Sixteen-odd angstroms of loop: what a nanobody needs to hold a DNA-binding domain(Please disregard the title line above: it contains a figure with no basis. The document starts here.)

Reading a nanobody interface one swap at a time

The target is the replication region DNA-binding N-terminal domain from Paraferrimonas, or possibly one domain of it.

Target sequence: MNEIEQVIAAATRLEAEGRKISTATVKSSLTTKVSLPAMIEGIKRFQGGARLDVAQIDKVPTKKTKAASDVAQLKAEIKSLQKEVAELRTRLDALEKG

Starting nanobody, numbered straight along the chain: QVQLVESGGGLVQPGGSLRLSCAASGSLGNVYETGWYRQAPGEQRESVASMYSDGTTYYADSVKGRFTISRDNAKNTVALQMNSLKPEDTAVYYCHAVVRDGDDYVFYWGQGTQVTVSS

A model of the two together, with the target as the first chain:
Amino acid sequence: MNEIEQVIAAATRLEAEGRKISTATVKSSLTTKVSLPAMIEGIKRFQGGARLDVAQIDKVPTKKTKAASDVAQLKAEIKSLQKEVAELRTRLDALEKG
Amino acid sequence: QVQLVESGGGLVQPGGSLRLSCAASGSLGNVYETGWYRQAPGEQRESVASMYSDGTTYYADSVKGRFTISRDNAKNTVALQMNSLKPEDTAVYYCHAVVRDGDDYVFYWGQGTQVTVSS
Repeated sequence: MNEIEQVIAAATRLEAEGRKISTATVKSSLTTKVSLPAMIEGIKRFQGGARLDVAQIDKVPTKKTKAASDVAQLKAEIKSLQKEVAELRTRLDALEKG
Repeated sequence: QVQLVESGGGLVQPGGSLRLSCAASGSLGNVYETGWYRQAPGEQRESVASMYSDGTTYYADSVKGRFTISRDNAKNTVALQMNSLKPEDTAVYYCHAVVRDGDDYVFYWGQGTQVTVSS
């Protein structure tokens, strides 16, 4: 189960429990670390109606040929952005302490 | 308290073009991401295009080369130019924004605008 799907599943559980859905409550409901972009994307999809049936996760990779090519492109972009994000997070943390 | 308002939706023939625009009713503050989702009948809402605070963009494979996201900082608006429209693009299109507020994120959605591509 990828990070975005973990977030949607967590939000689905929180909804069933009658709990508030926020980045904080989803983060506390997860047992694994999830990147901020995946957290935000998962919550957006949940707000748009996405709910995660655990049984469907086993069927997700049926479009490997095109998905693999797109994933390679996204991975290259993500690696470049992760380097920039790490630097920006350090600068942003300094501002939040101000 | 801030509201996002979409405009530019409508009925268009295959191969046509539409330009969607999204305006905020007030200041969004520290924007992390803005962009467009769409939802076709019987399907989950899917990301179409996004623009992040650093200017980086994302496009779904199904719209690459046909759709262009752009931003007007002076008007605090975001637009989606949709060219070479296909019947498969028929959906309700939603503007969204994700705004940083302290240690949390605030999620804004528009009400949606219908785009119908049909001959």

Every structure and every binding effect described here is computed, not measured at the bench.

1. Round 1 is Arg100Gly, in the binder's CDR3, the long third loop. In the Arg100Gly variant, the interaction with the target is predicted to be preserved, about level with the starting design. Arg100 makes no lasting contact with the target, and neither does Gly100, though the modelled pose moves a little. The swap removes a long, positively charged side chain, and since that chain holds nothing on the target, its loss probably costs little. The starting design stays the running best, with Arg100 in place.

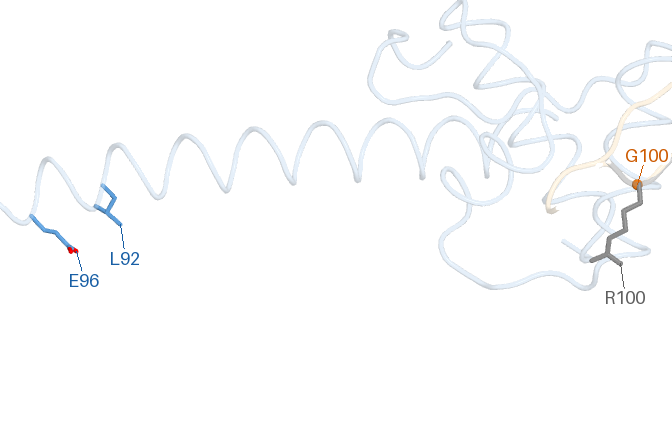
Close-up of Arg100Gly, with the old side chain in gray, the new one in orange and the target's Leu92 and Glu96 in blue. Throughout, dashed lines are the polar contacts of just the one model drawn; the description keeps to bonds found in a majority of the models.

2. Round 2 is Thr56Ile, in the binder's CDR2. Once Thr56Ile is made, the interaction with the target is predicted to hold about as in the running best. Thr56 has no steady partner; Ile56 finds one, resting against the target's Ala86, as two greasy side chains readily do. The pose shifts, and two other binder residues pick up contacts: Ser47 hydrogen-bonds to the target's Lys79, and Tyr52 sits against its Lys83. Yet the predicted ranking hardly moves, so a longer list of contacts isn't automatically a better binder. Thr56 stays.

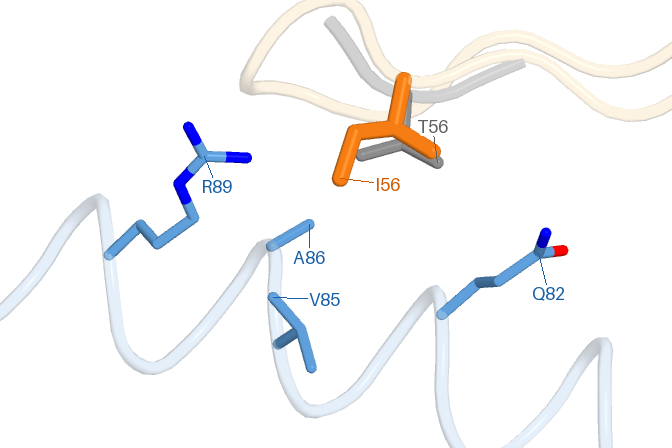
Close-up of Thr56Ile, the old binder laid onto the new pose, with the target's Gln82, Val85, Ala86 and Arg89.

3. Round 3 is Val98Tyr, in CDR3. For the Val98Tyr variant, binding to the target probably deteriorates, and by a large margin. In the running best, Val98 is a small greasy residue lying against the target's Ile40. With tyrosine there, the model no longer settles on an arrangement it trusts, so there are no new contacts to read. Tyrosine is much bulkier than valine, and a likely reason is that this spot has no room for it. Val98 stays.

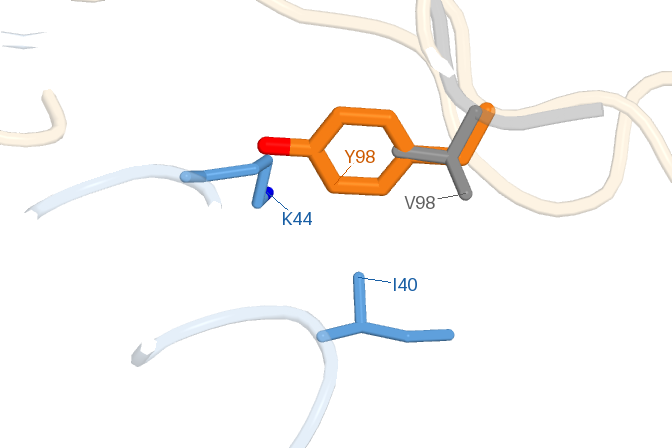
Close-up of Val98Tyr, the variant laid onto the earlier design's pose, with the target's Ile40 and Lys44.

4. Round 4 is Asp54Glu, back in CDR2. The binder with Asp54Glu is predicted to match the running best. Neither the aspartate nor the glutamate holds a steady contact with the target, although the pose drifts slightly. The swap keeps the negative charge and only lengthens the side chain, so it's a mild change at a position that does no visible work. A flat result is what one would expect from that. Asp54 stays.

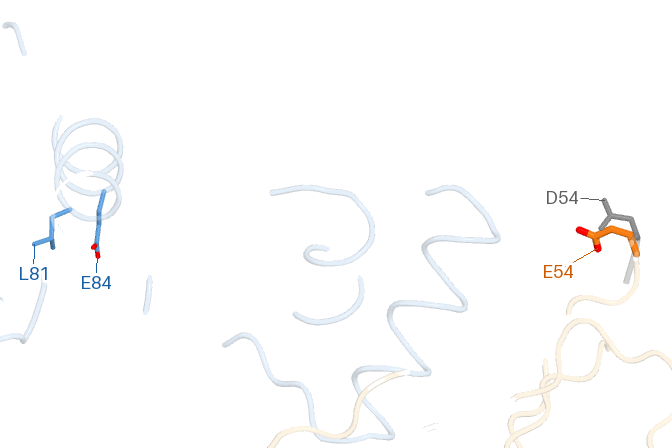
Close-up of Asp54Glu, with the target's Leu81 and Glu84.

5. Round 5 is Glu33Gly, in CDR1. In the Glu33Gly variant, the interaction with the target is predicted to be greatly weakened. Glu33 is negatively charged and forms a salt bridge with the target's positively charged Lys44. Glycine has no side chain at all, so that bridge can't form, and the model loses its grip on where the binder sits. Losing the charge pair is the likeliest reason, though glycine also makes the loop more flexible. Compare round 1, where glycine replaces a residue with no partner. Glu33 stays.

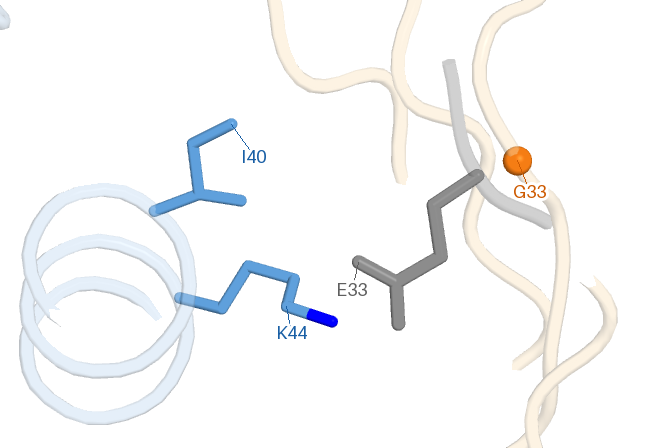
Close-up of Glu33Gly, the variant laid onto the earlier design's pose, with the target's Ile40 and Lys44.

6. Round 6 is Tyr105Leu, in CDR3. Once Tyr105Leu is made, the interaction with the target is predicted to be strengthened. Tyr105 lies against three target residues, Thr23, Leu36 and Ile40. Leu105 keeps all three, and in the shifted pose its backbone also hydrogen-bonds to Thr23, including a backbone-to-backbone bond. Leucine is smaller than tyrosine and wholly greasy, which probably suits a patch containing a leucine and an isoleucine. This swap is carried forward: the running best now has Leu105.

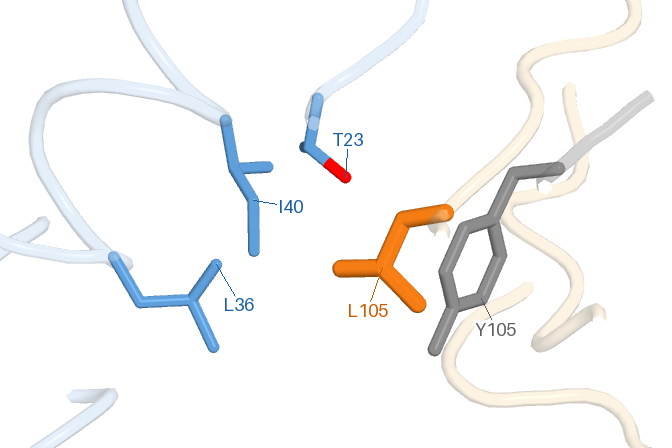
Close-up of Tyr105Leu, with the target's Thr23, Leu36 and Ile40.

7. Round 7 stays at that position with Leu105Lys. For the Leu105Lys variant, binding to the target probably deteriorates, and heavily. Leu105 has its greasy contacts with Thr23, Leu36 and Ile40 and its backbone bonds to Thr23; with lysine, the model offers no pose reliable enough to show what survives. Lysine is long, but it ends in a positive charge, and burying a charge against leucine and isoleucine is costly. That is the probable reason. Leu105 stays.

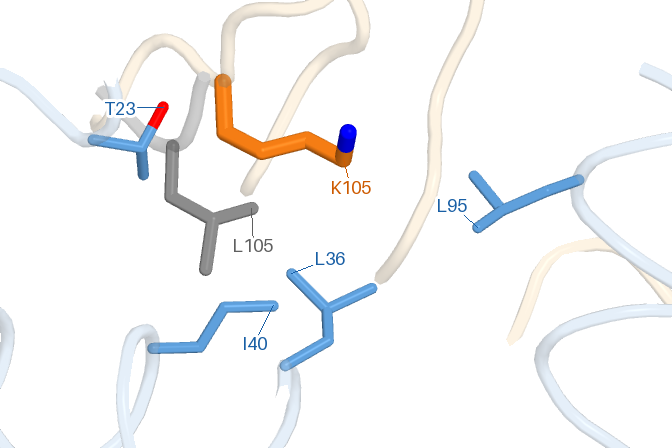
Close-up of Leu105Lys, with the target's Thr23, Leu36, Ile40 and Leu95.

8. Round 8 is Val99Ile, also in CDR3. The binder with Val99Ile is predicted to outbind the running best. Here the contacts are no help: Val99 has no steady contact with the target, and Ile99 has none either. The swap adds one carbon to a greasy side chain, and the pose shifts a little. Any benefit must be indirect, and the contacts don't say how it arises. The swap is carried forward all the same, so the running best now has Ile99 alongside Leu105.

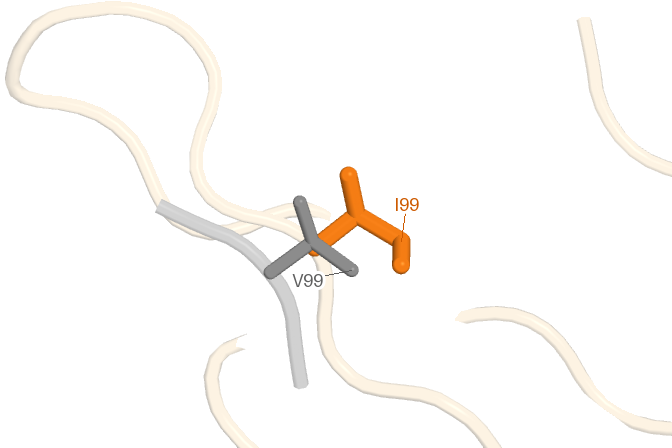
Close-up of Val99Ile, where no target residue is close enough to be drawn.

9. Round 9 returns to position 105 with Leu105Gln. In the Leu105Gln variant, the interaction with the target is predicted to be greatly weakened. This time there is a pose to read. Gln105 keeps the backbone bonds to Thr23, adds another hydrogen bond to it, and still touches Leu36, but it loses Ile40. Elsewhere, the binder's Val98 picks up Ile40, while its Trp109 lets go of Lys44. Glutamine is about leucine's size but polar, so the extra hydrogen bond probably doesn't repay the lost greasy contact. Leu105 stays.

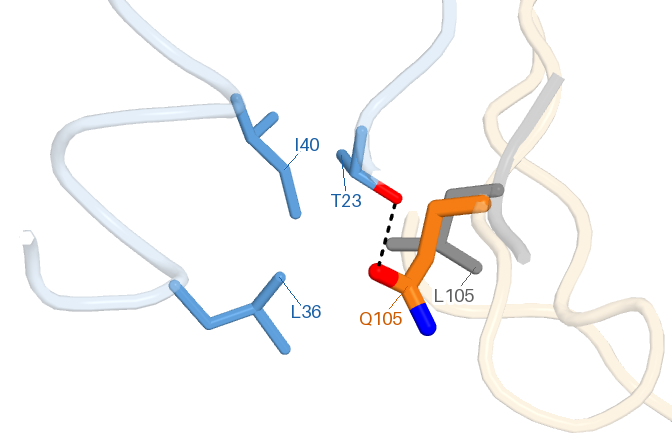
Close-up of Leu105Gln, with the target's Thr23, Leu36 and Ile40.

10. Round 10 moves one residue along CDR3, to Asp104Asn. Once Asp104Asn is made, the interaction with the target is predicted to be badly undermined. In the running best, Asp104 is busy: its side chain hydrogen-bonds to Ser22 and Thr23, and to the backbone of Thr23 and Ala24, and it also lies against Ala24. Asn104 keeps only a hydrogen bond to Thr23, and neighboring Leu105 loses its backbone-to-backbone bond there. The two side chains are nearly the same size, so the missing negative charge is the likely culprit. Asp104 stays.

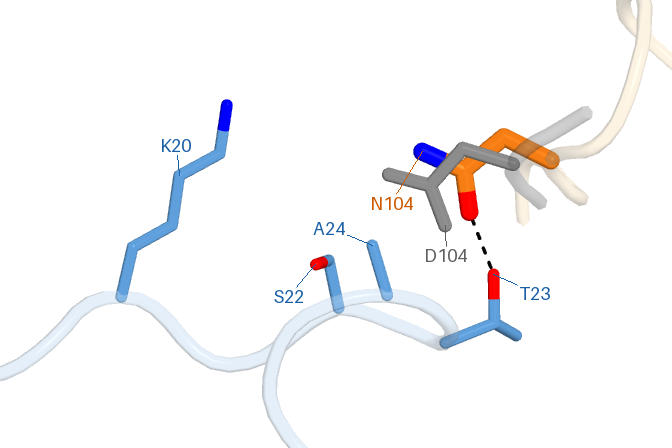
Close-up of Asp104Asn, with the target's Lys20, Ser22, Thr23 and Ala24.

11. Round 11 tries the same position with Asp104Lys. For the Asp104Lys variant, binding to the target probably deteriorates, again by a wide margin. Where aspartate has its cluster of hydrogen bonds around Ser22, Thr23 and Ala24, lysine leaves the model without a dependable pose. The swap replaces a short negative side chain with a long positive one, so both charge and size are wrong for what Asp104 does. Asp104 stays.

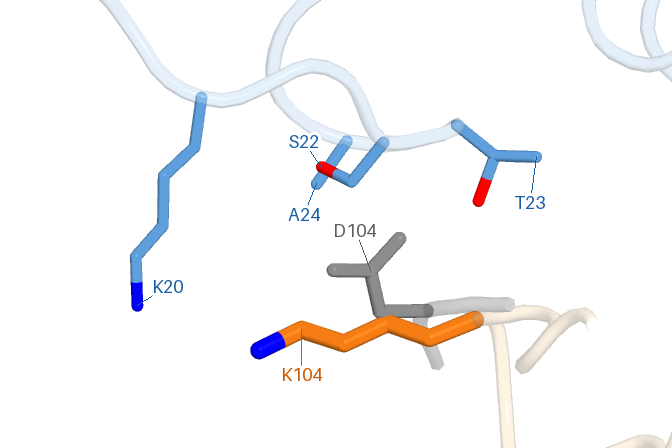
Close-up of Asp104Lys, with the target's Lys20, Ser22, Thr23 and Ala24.

12. Round 12 is Val106Ala, still in CDR3. The binder with Val106Ala is predicted to underperform the running best by a large margin. Val106 lies against the target's Lys20; Ala106, with its shorter side chain, makes no steady contact. The pose shifts, and the neighbors suffer: Asp104 loses its contacts with Ala24, and Leu105 loses its backbone-to-backbone bond with Thr23. Tyr32 gains Leu36 and Tyr37 gains a hydrogen bond to Glu41, without rescuing the prediction. Alanine is probably too small to reach Lys20. Val106 stays.

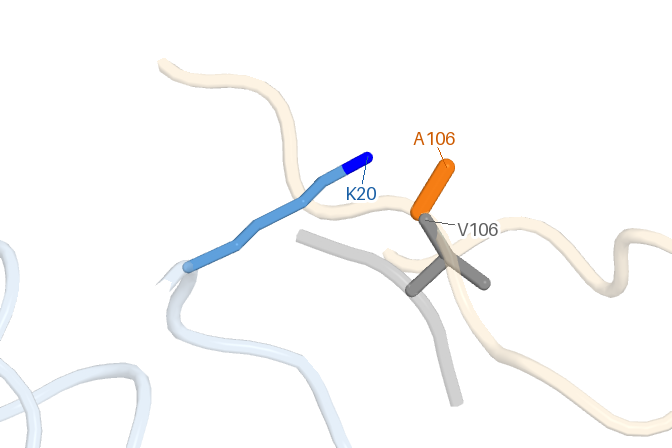
Close-up of Val106Ala, with the target's Lys20.

13. Round 13 is Phe107Met, at the end of the same run of CDR3. In the Phe107Met variant, the interaction with the target is predicted to be greatly weakened. Phe107 touches four target residues: Thr23, Ile40, Ile43 and Lys44. Met107 holds on to the two isoleucines but loses Thr23 and Lys44. Methionine is greasy too, so greasiness alone doesn't seem to be enough; the broad aromatic ring probably matters here. Phe107 stays.

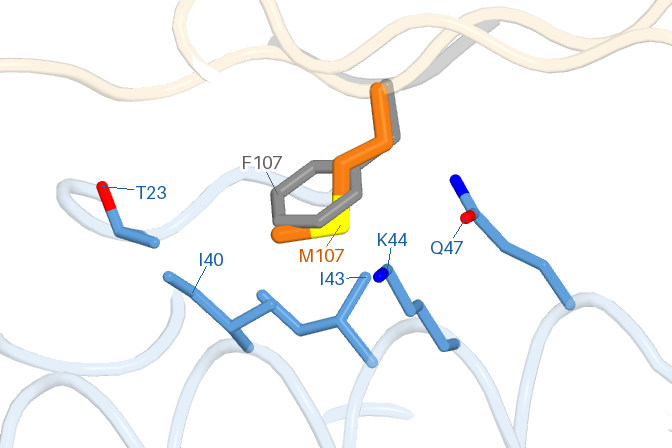
Close-up of Phe107Met, with the target's Thr23, Ile40, Ile43, Lys44 and Gln47.

14. Round 14 is Leu105Asp. Once Leu105Asp is made, the interaction with the target is predicted to be severely undermined. Leu105 has its place against Thr23, Leu36 and Ile40; with aspartate, no trustworthy pose emerges. Aspartate is short and negatively charged, a poor match for greasy neighbors. Lysine, with the opposite charge, fares badly here too, so the trouble is probably charge of either sign. Leu105 stays.

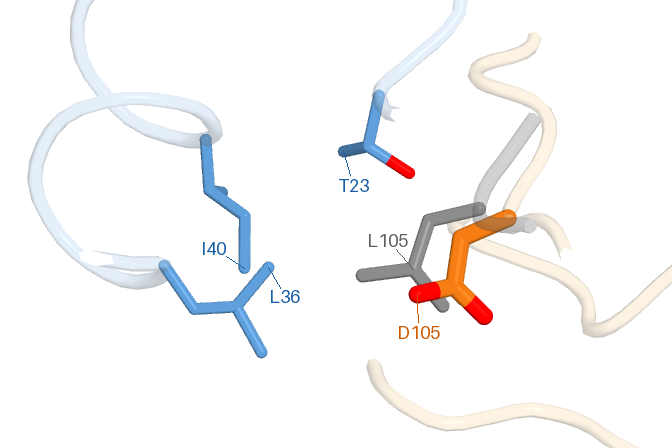
Close-up of Leu105Asp, the variant laid onto the earlier design's pose, with the target's Thr23, Leu36 and Ile40.

15. Round 15 goes back to CDR2 with Thr56Ser. For the Thr56Ser variant, binding to the target probably improves. Serine is threonine without its methyl group, still small and still polar. Neither side chain has a steady contact with the target, so the contacts leave the gain unexplained. The swap is carried forward, and the running best now has Ser56, Ile99 and Leu105.

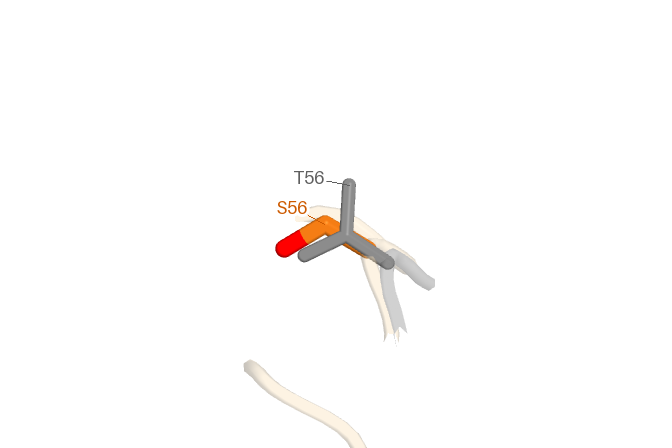
Close-up of Thr56Ser, where no target residue is close enough to be drawn.

16. Round 16 is Val106Asn. The binder with Val106Asn is predicted to match the running best. Val106 lies against the target's Lys20; Asn106 hydrogen-bonds to it instead. One kind of contact replaces another, with the same partner. Set beside alanine, which loses Lys20 altogether, this suggests that reaching Lys20 matters more than how it is done. Val106 stays.

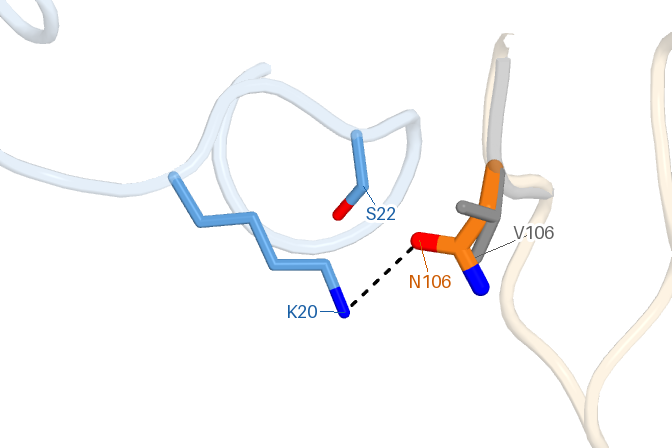
Close-up of Val106Asn, the old binder laid onto the new pose, with the target's Lys20 and Ser22.

The overall best is therefore the running best from round 15, the starting nanobody plus Tyr105Leu, Val99Ile and Thr56Ser. It is predicted to bind far better than the start, and its modelled interface earns moderate confidence.

Final nanobody: QVQLVESGGGLVQPGGSLRLSCAASGSLGNVYETGWYRQAPGEQRESVASMYSDGSTYYADSVKGRFTISRDNAKNTVALQMNSLKPEDTAVYYCHAVIRDGDDLVFYWGQGTQVTVSS

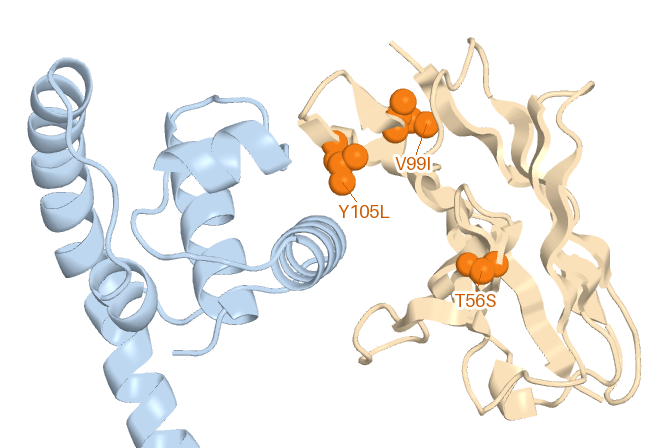
The whole final complex, with the target in pale blue, the binder in pale orange and the side chains that differ from the start as orange spheres.

So what does this target want from a binder? The predictions favor a CDR3 that presses a run of four residues, 104 to 107, against the target. Position 104 wants aspartate: asparagine and lysine both fall far behind. Position 105 wants a greasy side chain facing Thr23 and Ile40. Leucine is favored over tyrosine, while lysine, glutamine and aspartate all do badly, so keep charge and polarity away. Position 106 needs enough side chain to reach Lys20; valine and asparagine manage, alanine doesn't. Position 107 favors phenylalanine over methionine.

Outside that run, keep a negative charge at Glu33 to pair with Lys44; only glycine is tried there, so other replacements remain open. Be wary of bulk at position 98, where tyrosine does badly, though that test comes before the later swaps.

Positions 54 and 100 tolerate the one change each is given. Positions 56 and 99 yield predicted gains without touching the target, and the contacts don't explain why. Treat those two as leads to test rather than rules to copy.